Editing a minibinder for a HAD family phosphatase

A tyrosine on a surface helix of this HAD family phosphatase is the landmark of the site, with charged residues on one side and a serine and a phenylalanine on the other. Our 92-residue minibinder lays its strands across that helix. All structures and outcomes here come from computation, not from experiment.

Target sequence: MSIKAVIFDMDGTLLDTEKLLSECLIEAASDEGWTLEWDTVVNCIGTTFDETERIVMKAMGSDFPYGKVRNKGIEKFKKYVKKRGLPFKNGAHRLLDCLDAEGLPFGIATTTERKEVYEILSFVGILNRFSTIVCGDEVKNSKPHPEIYEKAAGNLGISADEALVFEDSSHGISSASNAGARVVWVPDLQNVPDDVRSKCYDEIGSLDAVCDKLGELVG

Starting binder: MRIILKLSEEEKEKLKKVAQKVLDKVKEKEPDAESVEAALLENLDSGKKELAALIRYKDDGEIDFYEGELDEDFNIDSLELILDNGDTVKVI

Co-folded model of the target and the binder:
Amino acid sequence: MSIKAVIFDMDGTLLDTEKLLSECLIEAASDEGWTLEWDTVVNCIGTTFDETERIVMKAMGSDFPYGKVRNKGIEKFKKYVKKRGLPFKNGAHRLLDCLDAEGLPFGIATTTERKEVYEILSFVGILNRFSTIVCGDEVKNSKPHPEIYEKAAGNLGISADEALVFEDSSHGISSASNAGARVVWVPDLQNVPDDVRSKCYDEIGSLDAVCDKLGELVG
Amino acid sequence: MRIILKLSEEEKEKLKKVAQKVLDKVKEKEPDAESVEAALLENLDSGKKELAALIRYKDDGEIDFYEGELDEDFNIDSLELILDNGDTVKVI
């Protein structure tokens, strides 16, 4: 068996966070009198905090009150999560249980900052399930650079080409592919271009289907 | 570079005791603190054991992130509250 560990992207892959955050940001922009387009927000999925700012400002122009909109959007997101909880992507728990049963260690590689990641994973009750958690503020180079997946693999004691990676975004797929990992695309909000899709070992519509295919994916 | 350590039964018991100490310390100033979840980490650069402690509050469901270092005997060498603005507050 060539695969020795699994690495997950968090947002849009394990946790159903991207739709809610995108909606909150668009609403926050609207509150400030600006129309922030869905496609603009979706293009930021898988990017760092700073890269998101660059994309949005390029689309909206230099007068866009990015800092204010972002802060309001995050506050709306936090209020929603506090009241209604934060749902898992379909099949996430089943897959983590399946990996535990197979003795495959697993970790997280996410662009989200460490404080937020630890709070979120504790909130949803899965913090201690992971062997490693590599966060956006723990790397110098963001996705699509391979650094985050290389670090996660290194922490797991493997080379990156021995990792099976689940990702939802173009930047995330490229990052894992650039590290040499076996990448499975699990679609969320972002359409992934054909040249990025071609880098994937497989495409699976939901994590719920992964356990039944696990032997094929790790073999 | 950090890993979350898989714990022996002995280490699980030690971590539970450390987690309770953190919760008790927090309750001295924040009586609404209700529960704690802890993870034991190894910093691969320094070789030191680190503590991530997540404190949940009763009334509003808020979670605070405390970060600390442990010695070889699981005594808390340091503990800090990590604030939203990136600043820290020394607790121990």
């Amino acid at each position: 068996m060539s695969i020795k560990a699994v690495i997950f992207d968090m947002d849009g892959t394990l946790l159903d966070t991207e739709k809610l955050l995108s909606e909150c940001l668009i609403e926050a922009a609207s509150d400030e009198g600006w129309t922030l387009e869905w496609d603009t927000v979706v293009n930021c999925i898988g990017t760092t905090f700073d890269e998101t700012e660059r994309i949005v400002m390029k689309a909206m122009g230099s007068d866009f009150p990015y800092g204010k909109v972002r802060n309001k959007g995050i506050e709306k997101f936090k209020k929603y999560v506090k009241k209604r909880g934060l749902p898992f992507k379909n099949g996430a728990h089943r897959l983590l249980d399946c990996l535990d049963a197979e003795g495959l260690p697993f970790g997280i590689a996410t662009t989200t900052e460490r404080k937020e990641v630890y709070e979120i994973l504790s909130f949803v009750g899965i913090l201690n399930r992971f062997s490693t958690i590599v966060c956006g503020d723990e790397v110098k180079n963001s996705k699509p650079h391979p650094e985050i997946y290389e670090k996660a693999a290194g922490n797991l004691g493997i080379s990156a080409d021995e990792a099976l990676v689940f990702e939802d975004s173009s930047h995330g797929i490229s990052s894992a592919s650039n590290a040499g990992a076996r990448v499975v695309w699990v679609p969320d909000l972002q359409n992934v271009p054909d040249d990025v899709r071609s880098k994937c070992y497989d495409e699976i519509g939901s994590l719920d289907a992964v356990c039944d295919k696990l032997g094929e994916l790790v073999g | 570079m950090r890993i979350i350590l898989k714990l022996s039964e002995e280490e699980k018991e030690k971590l539970k005791k450390v987690a309770q100490k953190v919760l008790d310390k927090v309750k001295e100033k924040e009586p609404d603190a209700e529960s704690v979840e802890a993870a034991l980490l190894e910093n691969l650069d320094s070789g030191k054991k680190e503590l991530a402690a997540l404190i949940r509050y009763k009334d509003d469901g808020e979670i605070d992130f405390y970060e600390g270092e442990l010695d070889e005997d699981f005594n808390i060498d340091s503990l800090e509250l990590i604030l939203d603005n990136g600043d820290t507050v020394k607790v121990i």

The tyrosine is the target's Y118, and the binder's L41, A52, L54 and F65 gather around it. Nearby, binder I4 pairs backbone to backbone with target S131. Each variant is made from the baseline, the best design so far, and compared with it. All edits are to the binder.

1. If L41D and F65L were made together, would binding to the target suffer? Prediction: yes, it would. On the binder's second strand, L41 rests against target Y118, and aspartate trades that nonpolar contact for a hydrogen bond. On the fourth strand, F65 spans target R114, K115 and Y118, while the smaller leucine misses R114. Binder D64 also ends up near the like-charged target E119. Thinner cover around the tyrosine may be the cost, but neither edit can be blamed alone.

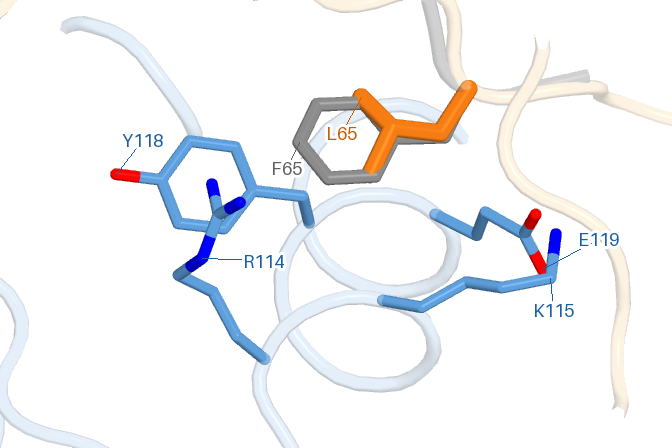
F65L, with the old side chain in gray, the new one in orange, and target R114, K115, Y118 and E119 in blue. Dashes in these pictures mark polar contacts in a single prediction; the text counts only contacts that most of the models share.

2. Would L54V be a step backward for this binder? Prediction: yes, binding worsens sharply. From the third strand, L54 reaches target Y118, E119 and S122. Valine, a carbon shorter, loses the tyrosine. Binder I4 also slips off target F130, and binder E37 loses its hydrogen bond to target N128, suggesting a disturbance that spreads beyond the edit.

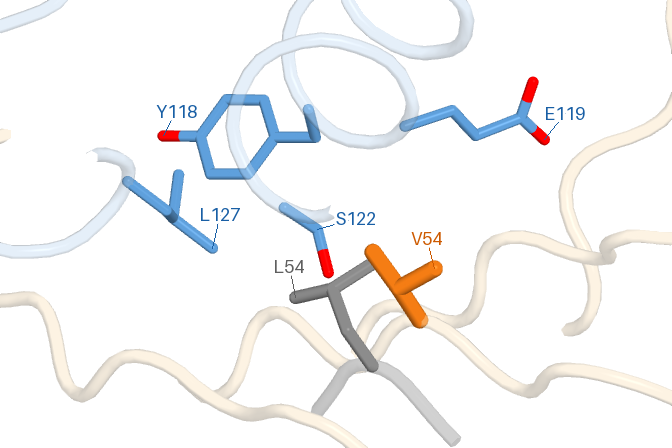
L54V beside target Y118, E119, S122 and L127.

3. Would the E37D variant be a stronger or a weaker candidate for binding the target? Prediction: stronger, it seems. E37, on the second strand, lies against target S122 and hydrogen-bonds to both it and N128. Aspartate keeps only the bond to S122, so the contacts do not explain the gain. Perhaps a shorter, less flexible side chain is easier to hold in place. E37D joins the baseline.

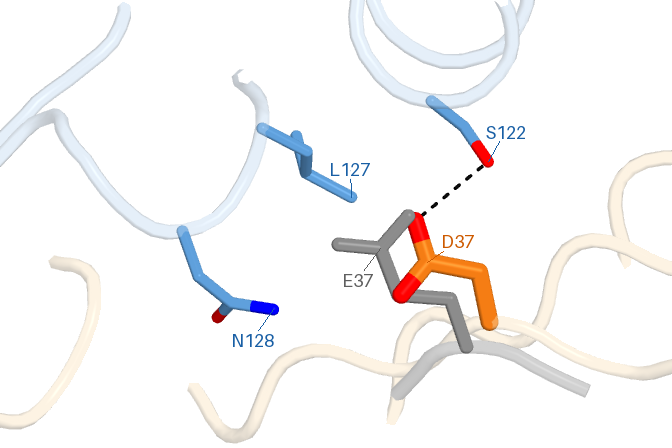
E37D with target S122, L127 and N128.

4. Is the L44Y plus E62L variant expected to keep, gain or lose binding? Prediction: likely to lose some. L44 sits in a loop against target N155, while the bulkier tyrosine finds no lasting contact. E62, on the fourth strand, only grazes target K82 in this baseline, and leucine gives up both that touch and the complementary charge. Binder M1 and L41 also lose target K151 and Y118, respectively. Either edit could be responsible.

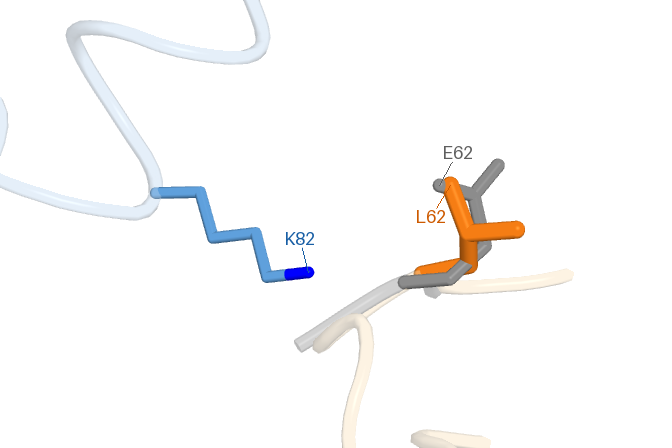
E62L near target K82.

5. Is L54V, now on the baseline carrying D37, predicted to strengthen or weaken binding? Prediction: it weakens it. This time valine keeps leucine's partners, target Y118, E119 and S122, but binder L41 loses Y118 and binder M1 moves from target K151 to G154. New contacts, from binder R56 to the backbone of target F123 and from binder F65 to target E119, do not compensate. Both valine variants lose a contact with the tyrosine, so leucine's reach may help seat this whole patch.

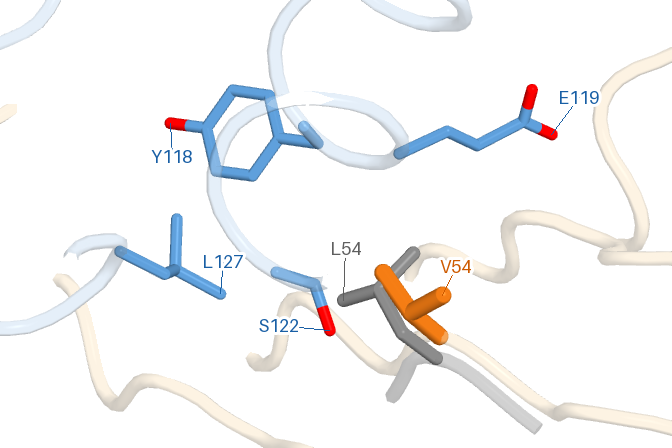
L54V among target Y118, E119, S122 and L127.

6. If D37E and A38S were made, would binding suffer? Prediction: yes, severely. On the second strand, the restored glutamate keeps the hydrogen bond to target S122 and leans against it again. Serine preserves the bond from A38's backbone to target N128. The losses lie elsewhere, as binder M1, I4 and L41 part from target K151, F130 and Y118, respectively. Undoing E37D plausibly contributes, but the serine's share is unknown.

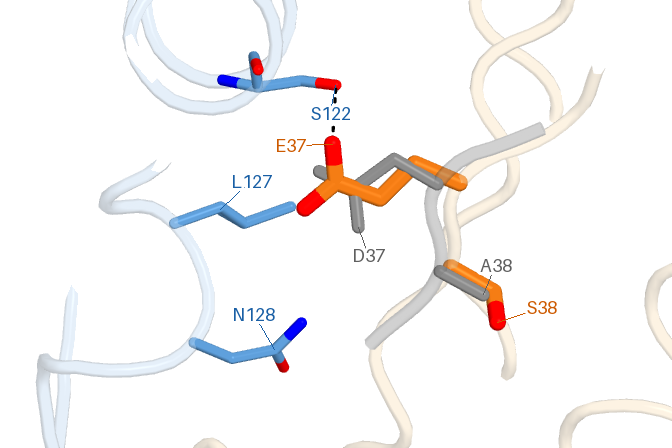
D37E and A38S with target S122, L127 and N128.

7. Would I63Y set this binder back? Prediction: yes, a long way. I63, on the fourth strand, nestles against target E119 and F123. With tyrosine there, the complex cannot be modelled reliably, so there are no new contacts to read. A long ring with a polar tip may simply not fit where a compact nonpolar side chain does.

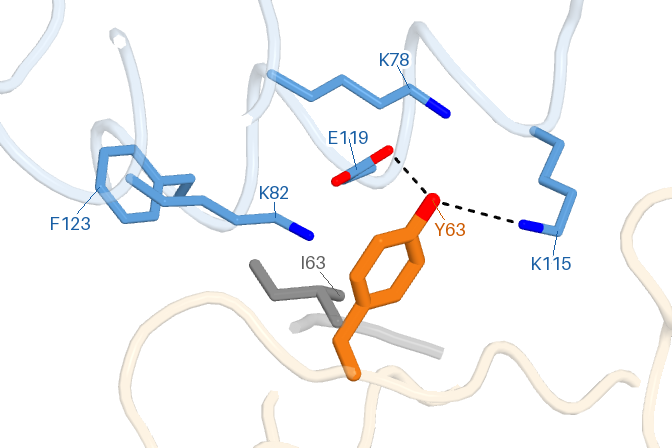
I63Y and the surrounding target residues, including K82, E119 and F123.

8. Would S8N with I82V make a stronger or a weaker candidate? Prediction: a stronger one. Binder position 8 is in a loop and has no lasting target contact as either serine or asparagine. On the fifth strand, valine touches target K115 just as isoleucine does. The one addition is remote, between binder M1 and target V134. A subtle change in seating might be at work, but neither edit can take the credit alone. Both enter the baseline.

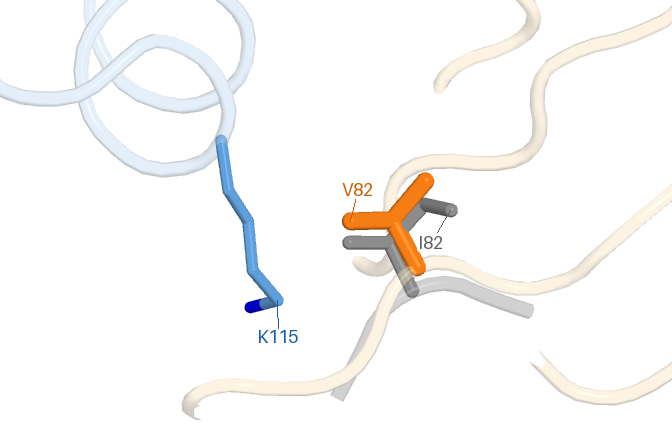
I82V next to target K115.

9. Should we expect the A52S plus F65M variant to keep, gain or lose binding? Prediction: likely to lose a great deal. A52, on the third strand, touches target Y118; serine does too, and adds a hydrogen bond to target R114. Methionine at binder position 65 keeps target K115 and Y118 but, like leucine before it, misses R114. The flat phenyl ring may cover this patch better than either replacement, though a polar group at binder position 52 could also be costly.

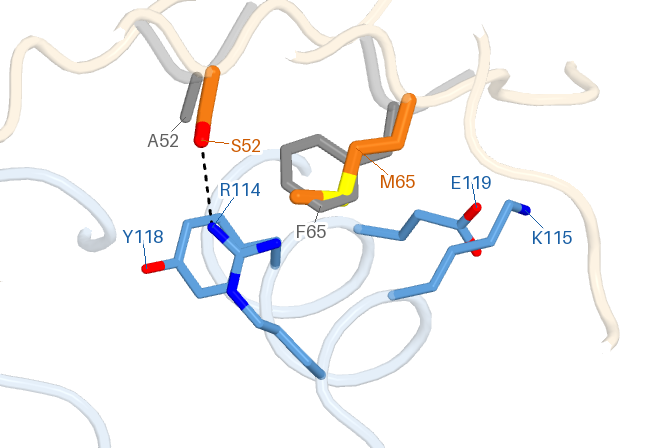
F65M and A52S with target R114, K115, Y118 and E119.

10. Are K6R and A52E together predicted to strengthen or weaken binding? Prediction: they weaken it greatly. From its loop, K6 hydrogen-bonds to the backbone of target N128 and R129, while A52 sits against target Y118. The variant yields no trustworthy arrangement of the two proteins. Arginine's broad tip may not suit lysine's niche, or glutamate may crowd the tyrosine; the pair cannot tell us which.

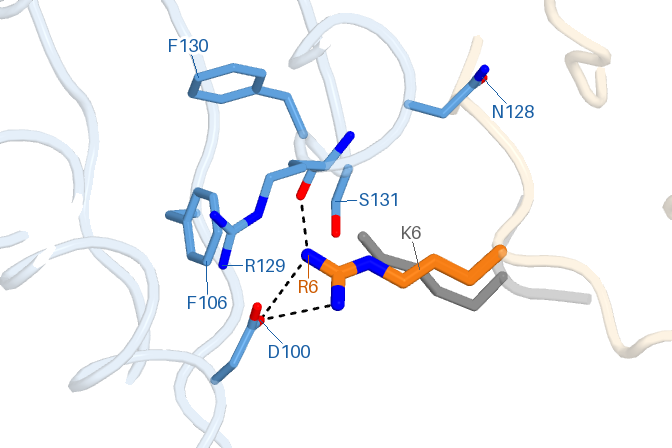
K6R near target residues including N128, R129, F130 and S131.

11. If D37E and A38S were made on the baseline that now carries N8 and V82, would binding suffer? Prediction: yes, it would. Glutamate again adds side-chain contact with target S122 while keeping the hydrogen bond, and the backbone link from binder position 38 to target N128 survives. The drop is milder than in variant 6 and comes without the distant losses, so the contacts leave it unexplained.

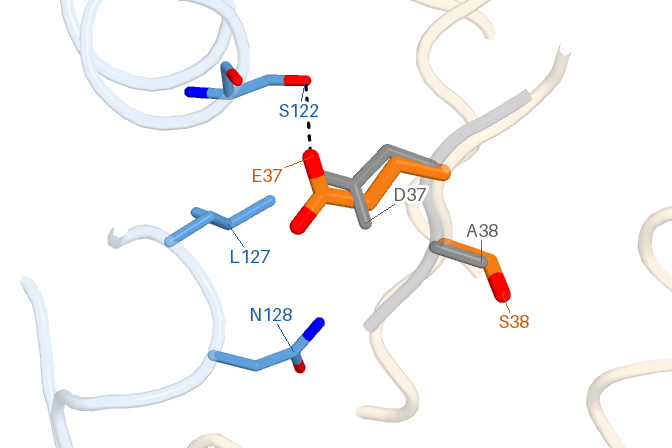
D37E and A38S beside target S122, L127 and N128.

12. Would L44M be a step backward? Prediction: yes, binding worsens. Methionine, like tyrosine earlier, fails to hold this loop's contact with target N155. The binder's N-terminus loosens too: M1 leaves target V134 and K151, and R2 loses its backbone hydrogen bond to target N155. Leucine's compact, branched shape seems to brace this edge of the interface.

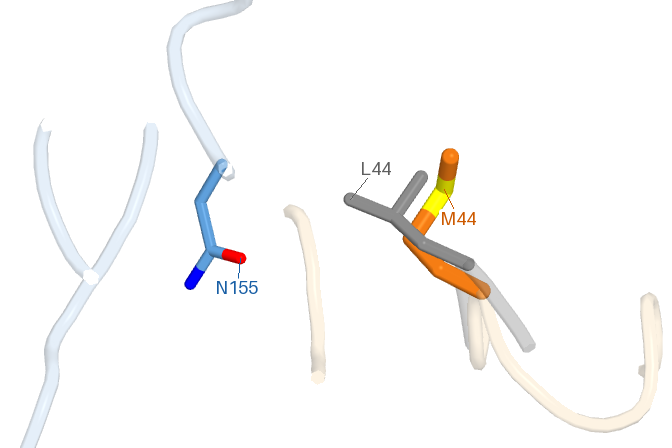
L44M next to target N155.

13. Would the D64A variant be a stronger or a weaker candidate? Prediction: much weaker, it seems. D64, on the fourth strand, lies near target E119, and alanine removes that meeting of negative charges without making a stable contact of its own. Yet binder E62 loses its salt bridge to target K82, and binder M1 and L44 lose target V134 and N155, respectively. The aspartate may help position the binder in a way its own contacts do not reveal.

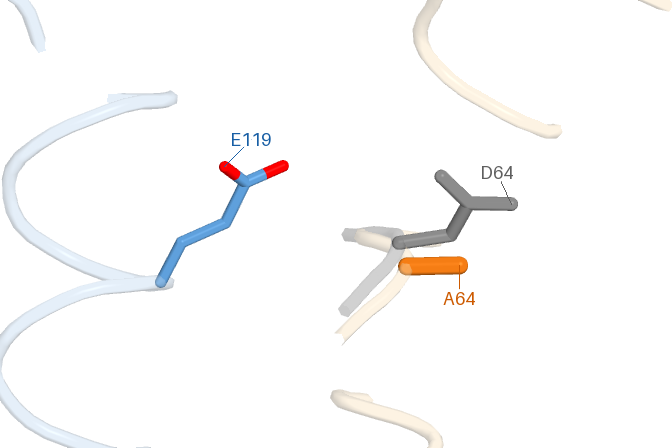
D64A near target E119.

14. Is the L41E variant expected to keep, gain or lose binding? Prediction: likely to keep it. Glutamate preserves leucine's contact with target Y118, adds a hydrogen bond to it and forms a salt bridge with target R114, while binder M1 loses target V134. Unlike the aspartate in variant 1, it is long enough to lie along the ring and reach the arginine. The cost of shielding its charge from water may offset those gains. The baseline keeps L41.

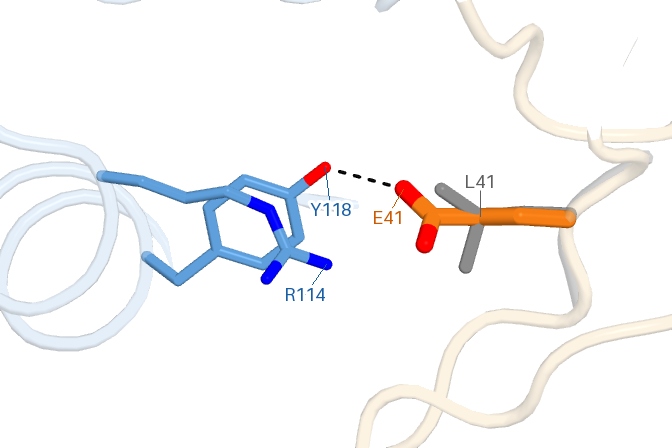
L41E with target R114 and Y118.

15. Is L54I with D60M predicted to strengthen or weaken binding? Prediction: it weakens it. Isoleucine at binder position 54 retains target S122 but loses Y118 and E119. In a loop, D60 just brushes target K82, whereas methionine settles against target K83. Binder R56 gains hydrogen bonds to the backbone of target S122 and F123, and binder D37 draws closer to S122, but binder E62 loses its salt bridge to target K82. Isoleucine, like valine, branches next to the backbone, which may suit this spot poorly, although D60M could share the blame.

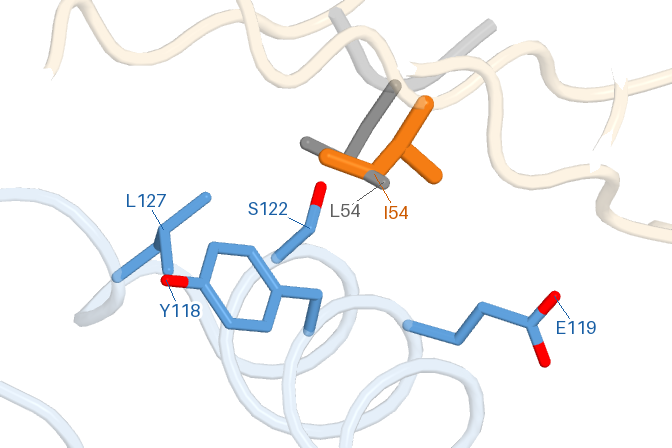
L54I beside target Y118, E119, S122 and L127.

The best design overall is variant 8, which carries S8N, E37D and I82V. It is predicted to bind better than the starting binder, with a confidently modelled interface.

Final binder: MRIILKLNEEEKEKLKKVAQKVLDKVKEKEPDAESVDAALLENLDSGKKELAALIRYKDDGEIDFYEGELDEDFNIDSLELVLDNGDTVKVI

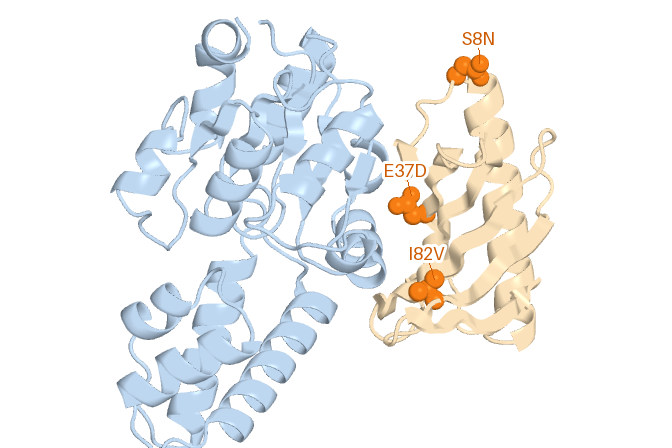
The final complex, with the target in pale blue, the binder in pale orange and the side chains that differ from the start as orange spheres.

So what does this target want? The predictions favor close-fitting, mostly nonpolar cover for its Y118 helix: leucine at binder position 54, isoleucine at 63 and, judging only from paired edits, alanine at 52 and phenylalanine at 65. Binder position 41 accepts leucine or glutamate, both of which lie against the tyrosine. At binder position 37, the short aspartate is preferred for the bond to target S122.

At the edge, the predictions favor binder L44 against target N155. The best design also retains the backbone pairing of binder I4 with target S131, the hydrogen bonds from binder K6, and salt bridges from binder R2, E62, E67 and D84 to target E138, K82, R114 and K115, respectively, though none of these is tested in isolation.

The predictions argue against valine and perhaps isoleucine at binder position 54, tyrosine at 63, methionine at 44 and alanine at 64, despite the apparent charge clash that alanine removes. Here an extra hydrogen bond or salt bridge is no guarantee of better predicted binding, and the edits that help are small ones that leave the cover over Y118 intact.